# Swapping side chains on a minibinder for Listeria RuvA

The target is RuvA, a Holliday junction branch migration protein from Listeria.

Target sequence: MVFRRQKSAIYLKKLLGVSGIGPKSALAIIAAGDPVPLISAIEAEDDVYLTKFPSVGKKTARQIILDLKGKLADVAADQITVQKATKDISDGLPPALEEAVLALEALGYSTRELKKVLPKLEKEVLTSNDYIKLALQLMTK

Starting binder: QSRRMLIIFKKILNVLQELFQENRRHHHGDKHMIKFIIKLLKQLKKLVKRFKKEPKEMREALDRIIKRIDRLWKKAKKALDDHKHHHQ

Structure prediction before any mutation:
Amino acid sequence: MVFRRQKSAIYLKKLLGVSGIGPKSALAIIAAGDPVPLISAIEAEDDVYLTKFPSVGKKTARQIILDLKGKLADVAADQITVQKATKDISDGLPPALEEAVLALEALGYSTRELKKVLPKLEKEVLTSNDYIKLALQLMTK
Amino acid sequence: QSRRMLIIFKKILNVLQELFQENRRHHHGDKHMIKFIIKLLKQLKKLVKRFKKEPKEMREALDRIIKRIDRLWKKAKKALDDHKHHHQ
């Protein structure tokens, strides 16, 4: 999964709002890669991890936690929710059922609608086509 | 990505054809299934049309799928209309 450039801009803007973080420091943090470990460290108040970034000392690490904990929901929700929602639906499913879920999502069925039929589908061992057929029959009712 | 979606479109369409054929053989009065199939064919056609800006080879495959959708849609519409005129 590839994160969009506009998500990085939101992330950059939030980092720039922290006292002690200037533009170079914020860009260095973003350049370090995937924001998920940083977001996780902020929510866990892991200031030791945060000090590993360039120009982030102990005081700045604590300021990052104070200013951003609980305020990265729109960034975290996009990163974690997209990964978690996909994983929650598809986690542990047989490959044939996983493919059927993709087909149903393509048709515009929501995660909520899919969760209603999944328990009945999981009781069966079917081909992807037969999973799609059973799911659609259940949704007509 | 595009080839994977083509396979998914074909699978959805094949399932809709199976449901229609089963409805015609065993469920003469189930117009709710026919209406449901018509709804899904419209949604599938819209989705397939979004991919028509792909390379020529993909467009030709998508056009064939659209023709299949239209044929099934016409059969489903006729079956629904026959229900209105002959269901007594």
């Amino acid at each position: 999964m590839v994160f969009r450039r506009q998500k990085s801009a939101i992330y950059l803007k939030k980092l720039l709002g922290v006292s002690g973080i200037g533009p170079k420091s914020a860009l260095a943090i973003i350049a370090a890669g995937d924001p998920v470990p940083l977001i996780s460290a902020i929510e866990a108040e892991d200031d030791v991890y945060l000090t590993k970034f360039p120009s982030v000392g102990k005081k700045t690490a604590r300021q990052i936690i104070l200013d951003l904990k609980g305020k990265l929901a729109d960034v975290a929700a996009d990163q974690i929710t997209v990964q978690k929602a996909t994983k929650d639906i598809s986690d542990g499913l047989p490959p044939a059922l996983e493919e059927a879920v993709l087909a149903l999502e393509a048709l515009g069925y929501s995660t909520r609608e899919l969760k209603k039929v999944l328990p009945k589908l999981e009781k069966e061992v079917l081909t992807s086509n037969d999973y799609i057929k059973l799911a659609l029959q259940l949704m007509t009712k | 990505q595009s080839r994977r979606m083509l396979i998914i479109f074909k699978k959805i369409l094949n399932v809709l054809q199976e449901l229609f054929q089963e409805n015609r053989r065993h469920h003469h009065g189930d117009k709710h299934m026919i209406k449901f199939i018509i709804k899904l064919l419209k949604q599938l056609k819209k989705l397939v049309k979004r991919f028509k800006k792909e390379p020529k080879e993909m467009r030709e495959a998508l056009d064939r799928i659209i023709k299949r959708i239209d044929r099934l849609w016409k059969k489903a519409k006729k079956a629904l209309d026959d229900h209105k005129h002959h269901h007594q």

All structures and binding effects here are computed predictions, with no measurements behind them.

## F36W/L40K

On the binder's second helix, Phe36 rests against RuvA's Leu136 and Thr140, and Leu40 against its Tyr109 and Leu136. What should we expect from F36W/L40K?

Result: Its predicted binding is weaker than the starting design's.

The model cannot place this binder reliably. Extra bulk or a charge beside Leu136 could be responsible, but the swaps are not tested separately.

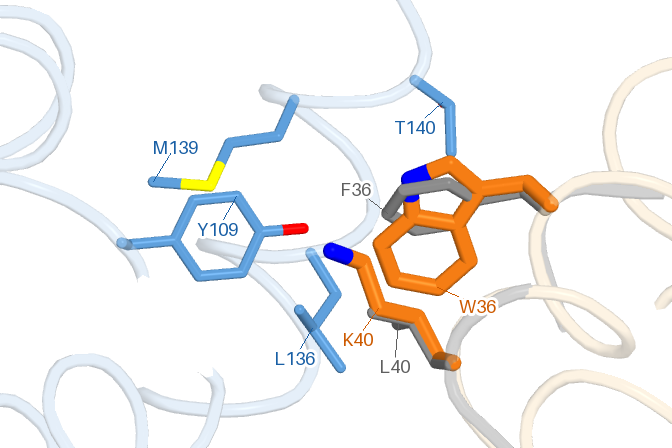
F36W/L40K near RuvA's Tyr109, Leu136, Met139 and Thr140, with old side chains gray, new ones orange and target residues blue. Throughout, dashed lines are the polar contacts of just the one model drawn; the discussion ignores those that don't recur across predictions.

## R4N

The binder's Arg4, early in the first helix, grazes RuvA's Leu102. Is R4N harmful or helpful?

Result: Harmful, the prediction suggests.

The docking becomes uncertain. So faint a contact hardly explains that, though asparagine's low helix propensity might.

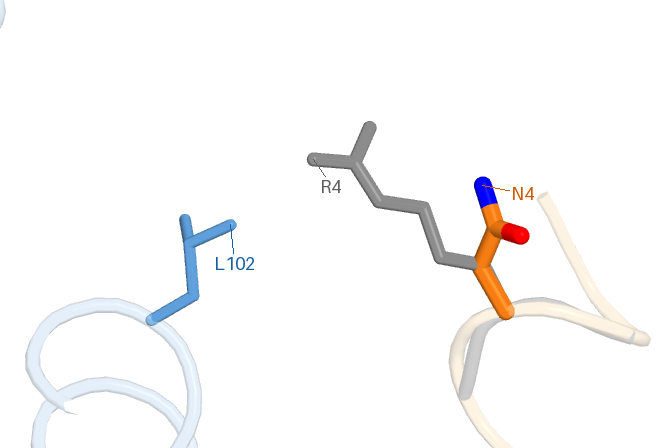
R4N beside RuvA's Leu102.

## L19G/L47I

The binder's Leu19 (first helix) lies against RuvA's Lys133, Leu136 and Gln137, while Leu47 (second helix) meets its Ala106. How does L19G/L47I compare with the running best?

Result: Its predicted affinity falls short.

No dependable arrangement emerges. Glycine removes a packing side chain and tends to loosen helices, making it the likelier culprit, although isoleucine may contribute.

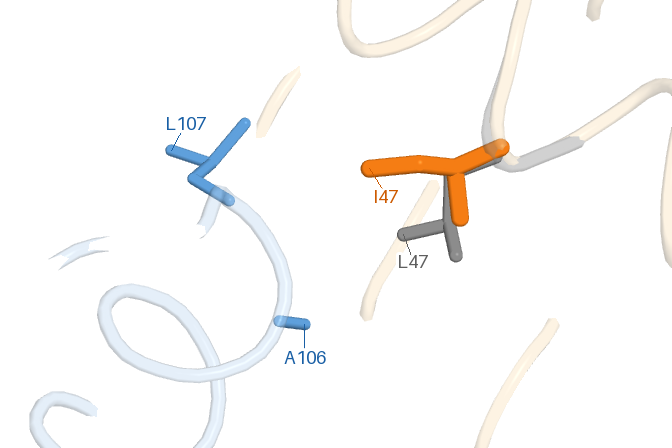
L47I near RuvA's Ala106 and Leu107.

## E22W

Glu22, on the binder's first helix, forms a salt bridge with RuvA's Lys133. What is the outlook for E22W?

Result: Binding is expected to be impaired.

The binder's placement is unclear. Tryptophan has no negative charge to offer the lysine, which plausibly accounts for the loss.

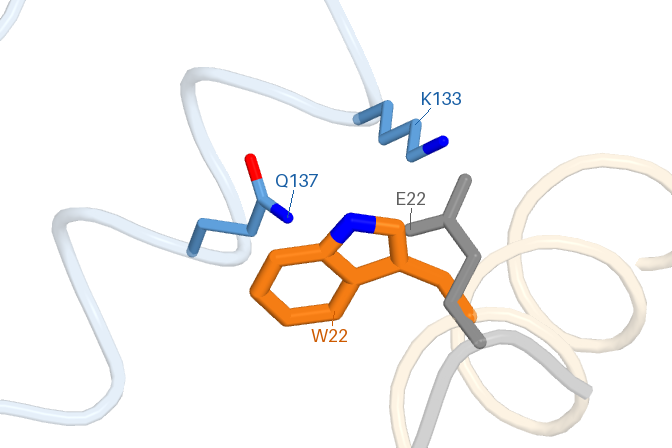
E22W with RuvA's Lys133 and Gln137.

## R4H

Back to the binder's Arg4 and its light touch on RuvA's Leu102. Does R4H help or hurt?

Result: Neither, apparently, as predicted binding is about the same.

His4 brushes RuvA's Glu99 and Leu102, and the binder's Glu18 now packs against the target's Lys133. This peripheral position seems not to need arginine specifically.

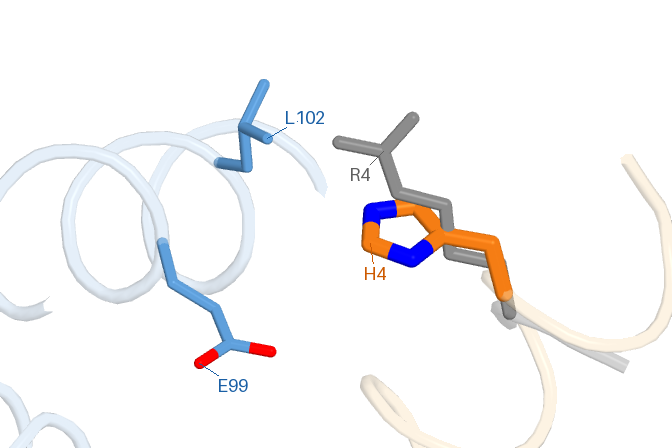
R4H beside RuvA's Glu99 and Leu102.

## K11H

Lys11, on the binder's first helix, leans on RuvA's Glu99 and hydrogen-bonds to its Ser128. How does K11H measure up?

Result: It trails the running best in predicted affinity.

The model is unsure where the binder sits. Shorter and mostly neutral, histidine probably cannot replace lysine's reach and charge near Glu99.

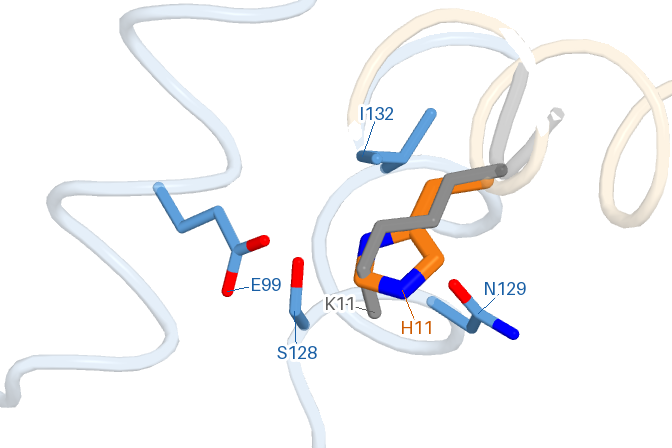
K11H among RuvA's Glu99, Ser128, Asn129 and Ile132.

## R4A/V15N

The binder's Arg4 sits at the edge by RuvA's Leu102, whereas Val15 nestles among the target's Asn129, Ile132 and Lys133. What should R4A/V15N do to binding?

Result: It is predicted to weaken binding greatly.

No trustworthy complex forms. Burying a polar amide against Ile132 could be costly, though R4A may share the blame.

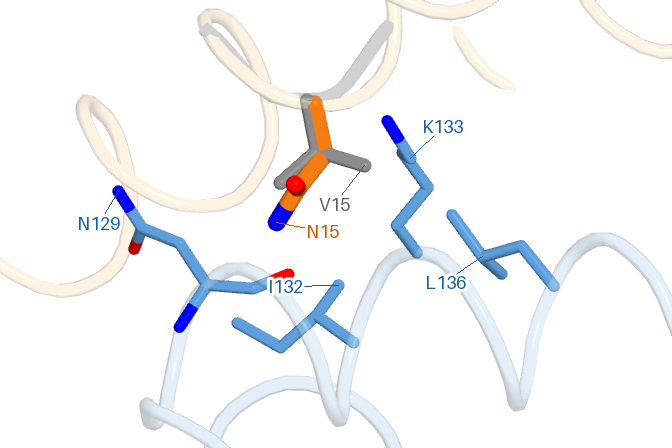
V15N among RuvA's Asn129, Ile132, Lys133 and Leu136.

## I12V/L16V

In the binder's first helix, Ile12 presses on RuvA's Ala103 and Leu107, and Leu16 just reaches its Leu136. Is I12V/L16V helpful or harmful?

Result: Harmful, according to the model.

The binding position is left unresolved. Both swaps shorten hydrophobic side chains, so together they may leave the interface underfilled.

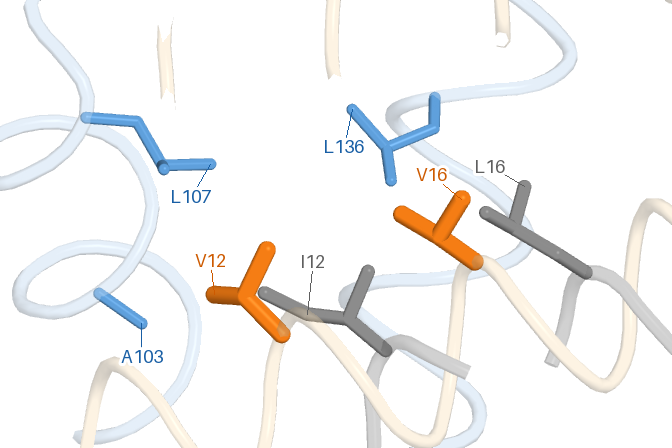
I12V/L16V near RuvA's Ala103, Leu107 and Leu136.

## I12Y/E22V

The binder's Ile12 covers RuvA's Ala103 and Leu107, and Glu22 pairs with its Lys133. Where does I12Y/E22V stand against the running best?

Result: Far behind in predicted affinity.

The model finds no convincing fit. Tyrosine may crowd the hydrophobic patch, and valine cannot form the salt bridge. Either could matter.

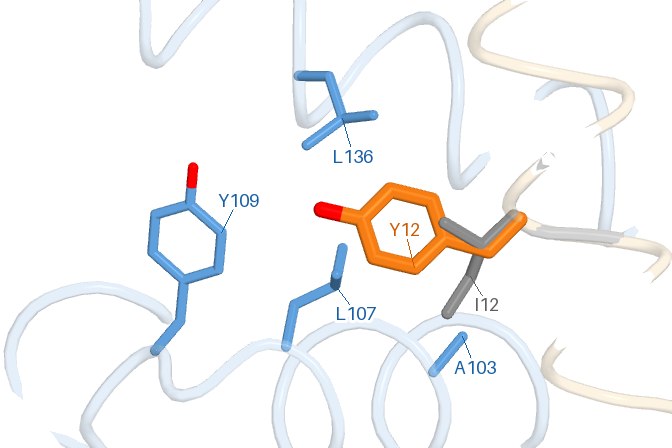
I12Y near RuvA's Ala103, Leu107, Tyr109 and Leu136.

## K56P/D82E

Lys56 and Asp82 belong to the binder's third helix, and neither keeps in contact with RuvA. What can we expect of K56P/D82E?

Result: Predicted binding improves, so this becomes the running best and both swaps carry forward.

The new residues also stay clear of the target, so their contacts don't explain the gain. Proline can suit the start of a helix, and glutamate favors helices more than aspartate does, so an effect on the binder's fold is possible.

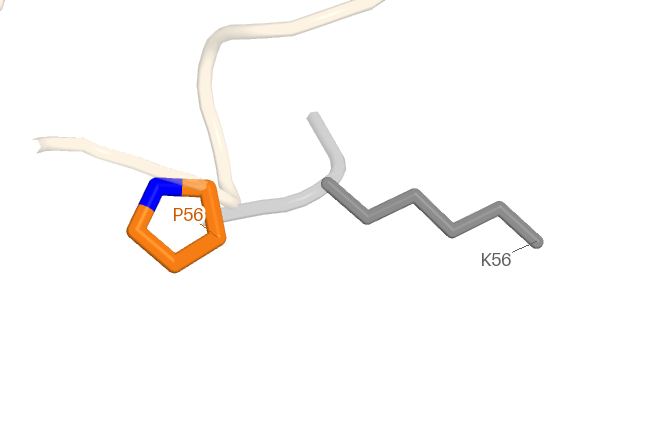
K56P, with no target residue close enough to draw.

## K11D/I12M

In the new running best, the binder's Lys11 lies against RuvA's Glu99 and hydrogen-bonds to its Ser128 and Asn129. Ile12 still meets the target's Ala103 and Leu107. Does K11D/I12M hurt or help?

Result: It hurts badly, by prediction.

The docking is unreliable. Aspartate would put a negative charge near Glu99, a plausible source of repulsion, while methionine's separate effect is unknown.

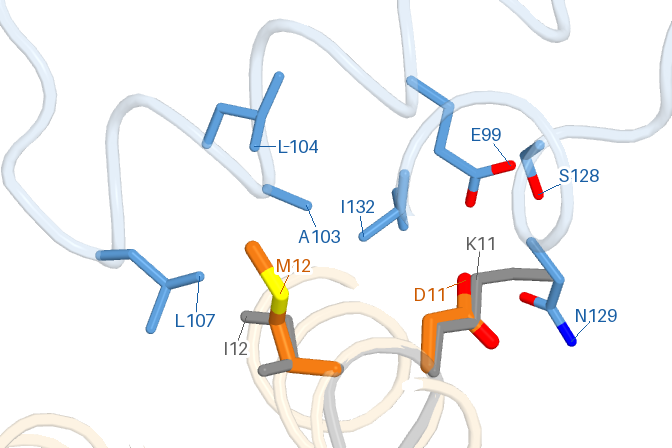
K11D/I12M near RuvA's Glu99, Ala103, Leu107, Ser128 and Asn129.

## M5Y

Met5, on the binder's first helix, skims RuvA's Ala106. How does M5Y compare with the running best?

Result: Its computed affinity is lower.

Tyr5 makes no lasting contact with the target. A rigid ring may fit this edge less readily than flexible methionine.

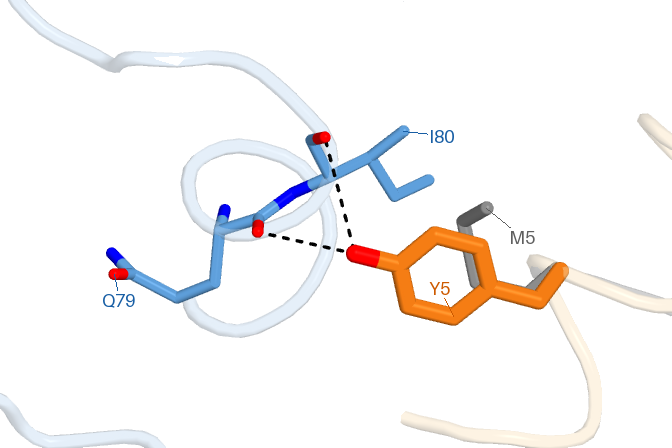
M5Y with RuvA's Gln79 and Ile80.

## L16Y

The binder's Leu16 makes only glancing contact with RuvA's Leu136. What is the expected outcome of L16Y?

Result: Modelled binding is much impaired.

The model cannot settle on a placement. Light contact need not mean spare room, and tyrosine may crowd the interface or the binder's own core.

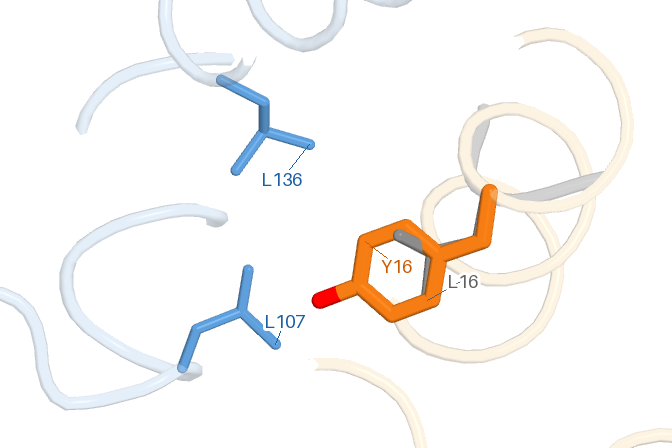
L16Y near RuvA's Leu107 and Leu136.

## M5L

The binder's Met5 again starts out just within reach of RuvA's Ala106. Is M5L harmful or helpful?

Result: Harmful, in the prediction.

Leu5 loses that contact and the binder shifts. Its Lys11 gains a salt bridge to RuvA's Glu99, but its Glu18 loses one to Lys133. As with tyrosine, methionine's slender, flexible chain may be what is missed.

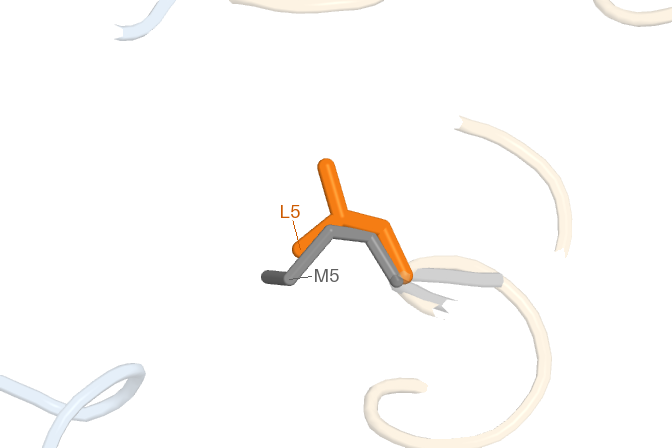
M5L, with no target residue near enough to show.

## E18Q/L19H

Glu18, on the binder's first helix, forms a salt bridge with RuvA's Lys133 but also sits near the like-charged Asp130. Leu19 lies against the target's Lys133, Leu136 and Gln137. How does E18Q/L19H fare?

Result: It falls far short of the running best in predicted affinity.

No clear binding arrangement survives. Any relief from repulsion is presumably outweighed by losing the salt bridge, the leucine's packing, or both.

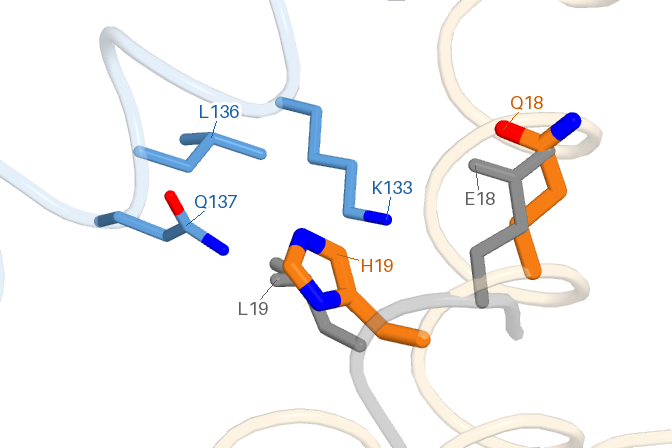
E18Q/L19H beside RuvA's Lys133, Leu136 and Gln137.

## Q1E/R4Q

Gln1, at the binder's loose tip, has no regular partner on RuvA, and Arg4 grazes the target's Leu102. What is the outlook for Q1E/R4Q?

Result: It is predicted to bind more weakly than the running best.

The binder moves: Glu1 brushes RuvA's Phe3, Gln4 loses touch with the target, and Lys11 gains a salt bridge to RuvA's Glu99. These changes offer no clear explanation.

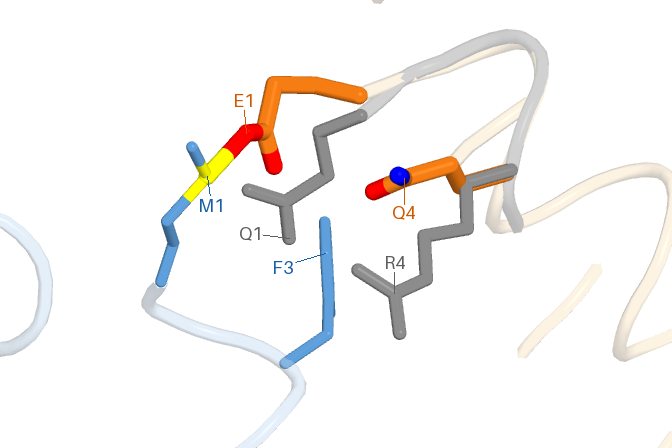
Q1E/R4Q with RuvA's Met1 and Phe3.

## L40N

In the running best, Leu40 on the binder's second helix rests against RuvA's Leu136. Does L40N help or hurt?

Result: It helps greatly, the model predicts, and becomes the running best.

Asn40 packs against RuvA's Tyr109, a loop residue, and hydrogen-bonds to it. The binder's Phe36 gains contact with the target's Met139, and Lys11 gains a salt bridge to Glu99 while giving up its hydrogen bond to Asn129. The binder's Glu18 also no longer sits close to RuvA's Asp130.

A short, neutral amide seems to suit the tyrosine and may let the whole interface seat better. Polarity alone may not suffice, since lysine here fared worse, albeit alongside F36W.

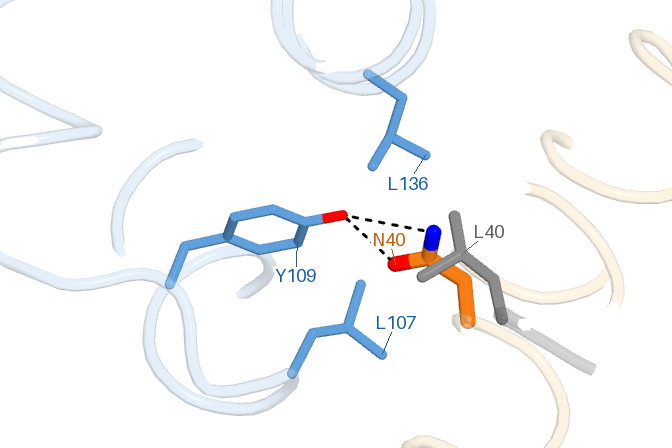
L40N near RuvA's Leu107, Tyr109 and Leu136.

## The overall best

The best design carries L40N/K56P/D82E. It is predicted to bind far better than the start, with a confidently modelled interface.

Final binder: QSRRMLIIFKKILNVLQELFQENRRHHHGDKHMIKFIIKNLKQLKKLVKRFKKEPPEMREALDRIIKRIDRLWKKAKKALDEHKHHHQ

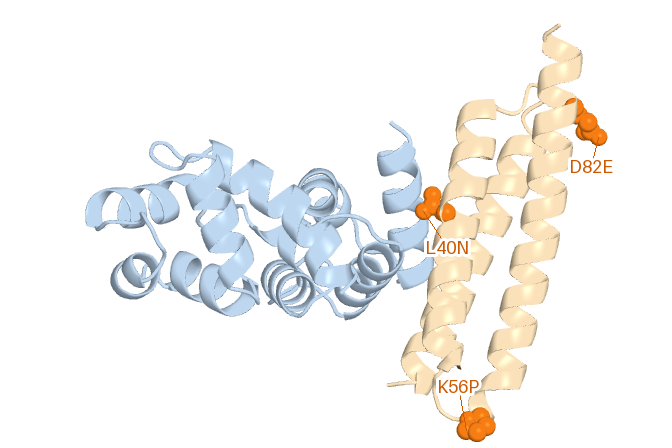
The final complex, with RuvA pale blue, the binder pale orange and the side chains that differ from the start as orange spheres.

## What RuvA wants from a binder

The predictions favor a hydrophobic center of well-matched side chains. On the binder's first helix, Ile8 and Ile12 cover RuvA's surface around Ala103, Val15 meets Ile132, and Leu19 meets Leu136. On the second, Phe36 spans the target's Tyr109, Leu136, Met139 and Thr140, while Met33, Leu44 and Leu47 reach Thr140, Leu107 and Ala106, respectively.

Around that center, they favor complementary polar groups: a long, positive side chain at binder position 11 for RuvA's Glu99 and Ser128, acids at 18 and 22 for Lys133, and asparagine at 40 for Tyr109. The binder's His32 adds a hydrogen bond to the backbone of the target's Thr140.

They disfavor resizing binder residues 12 and 16, putting polar residues at 15 or 19, or removing the charge pairs, though much of that evidence comes from combined swaps. Even the edges appear selective: methionine is preferred at 5, and arginine or histidine at 4. Away from the interface, the predictions favor keeping Pro56 and Glu82 together.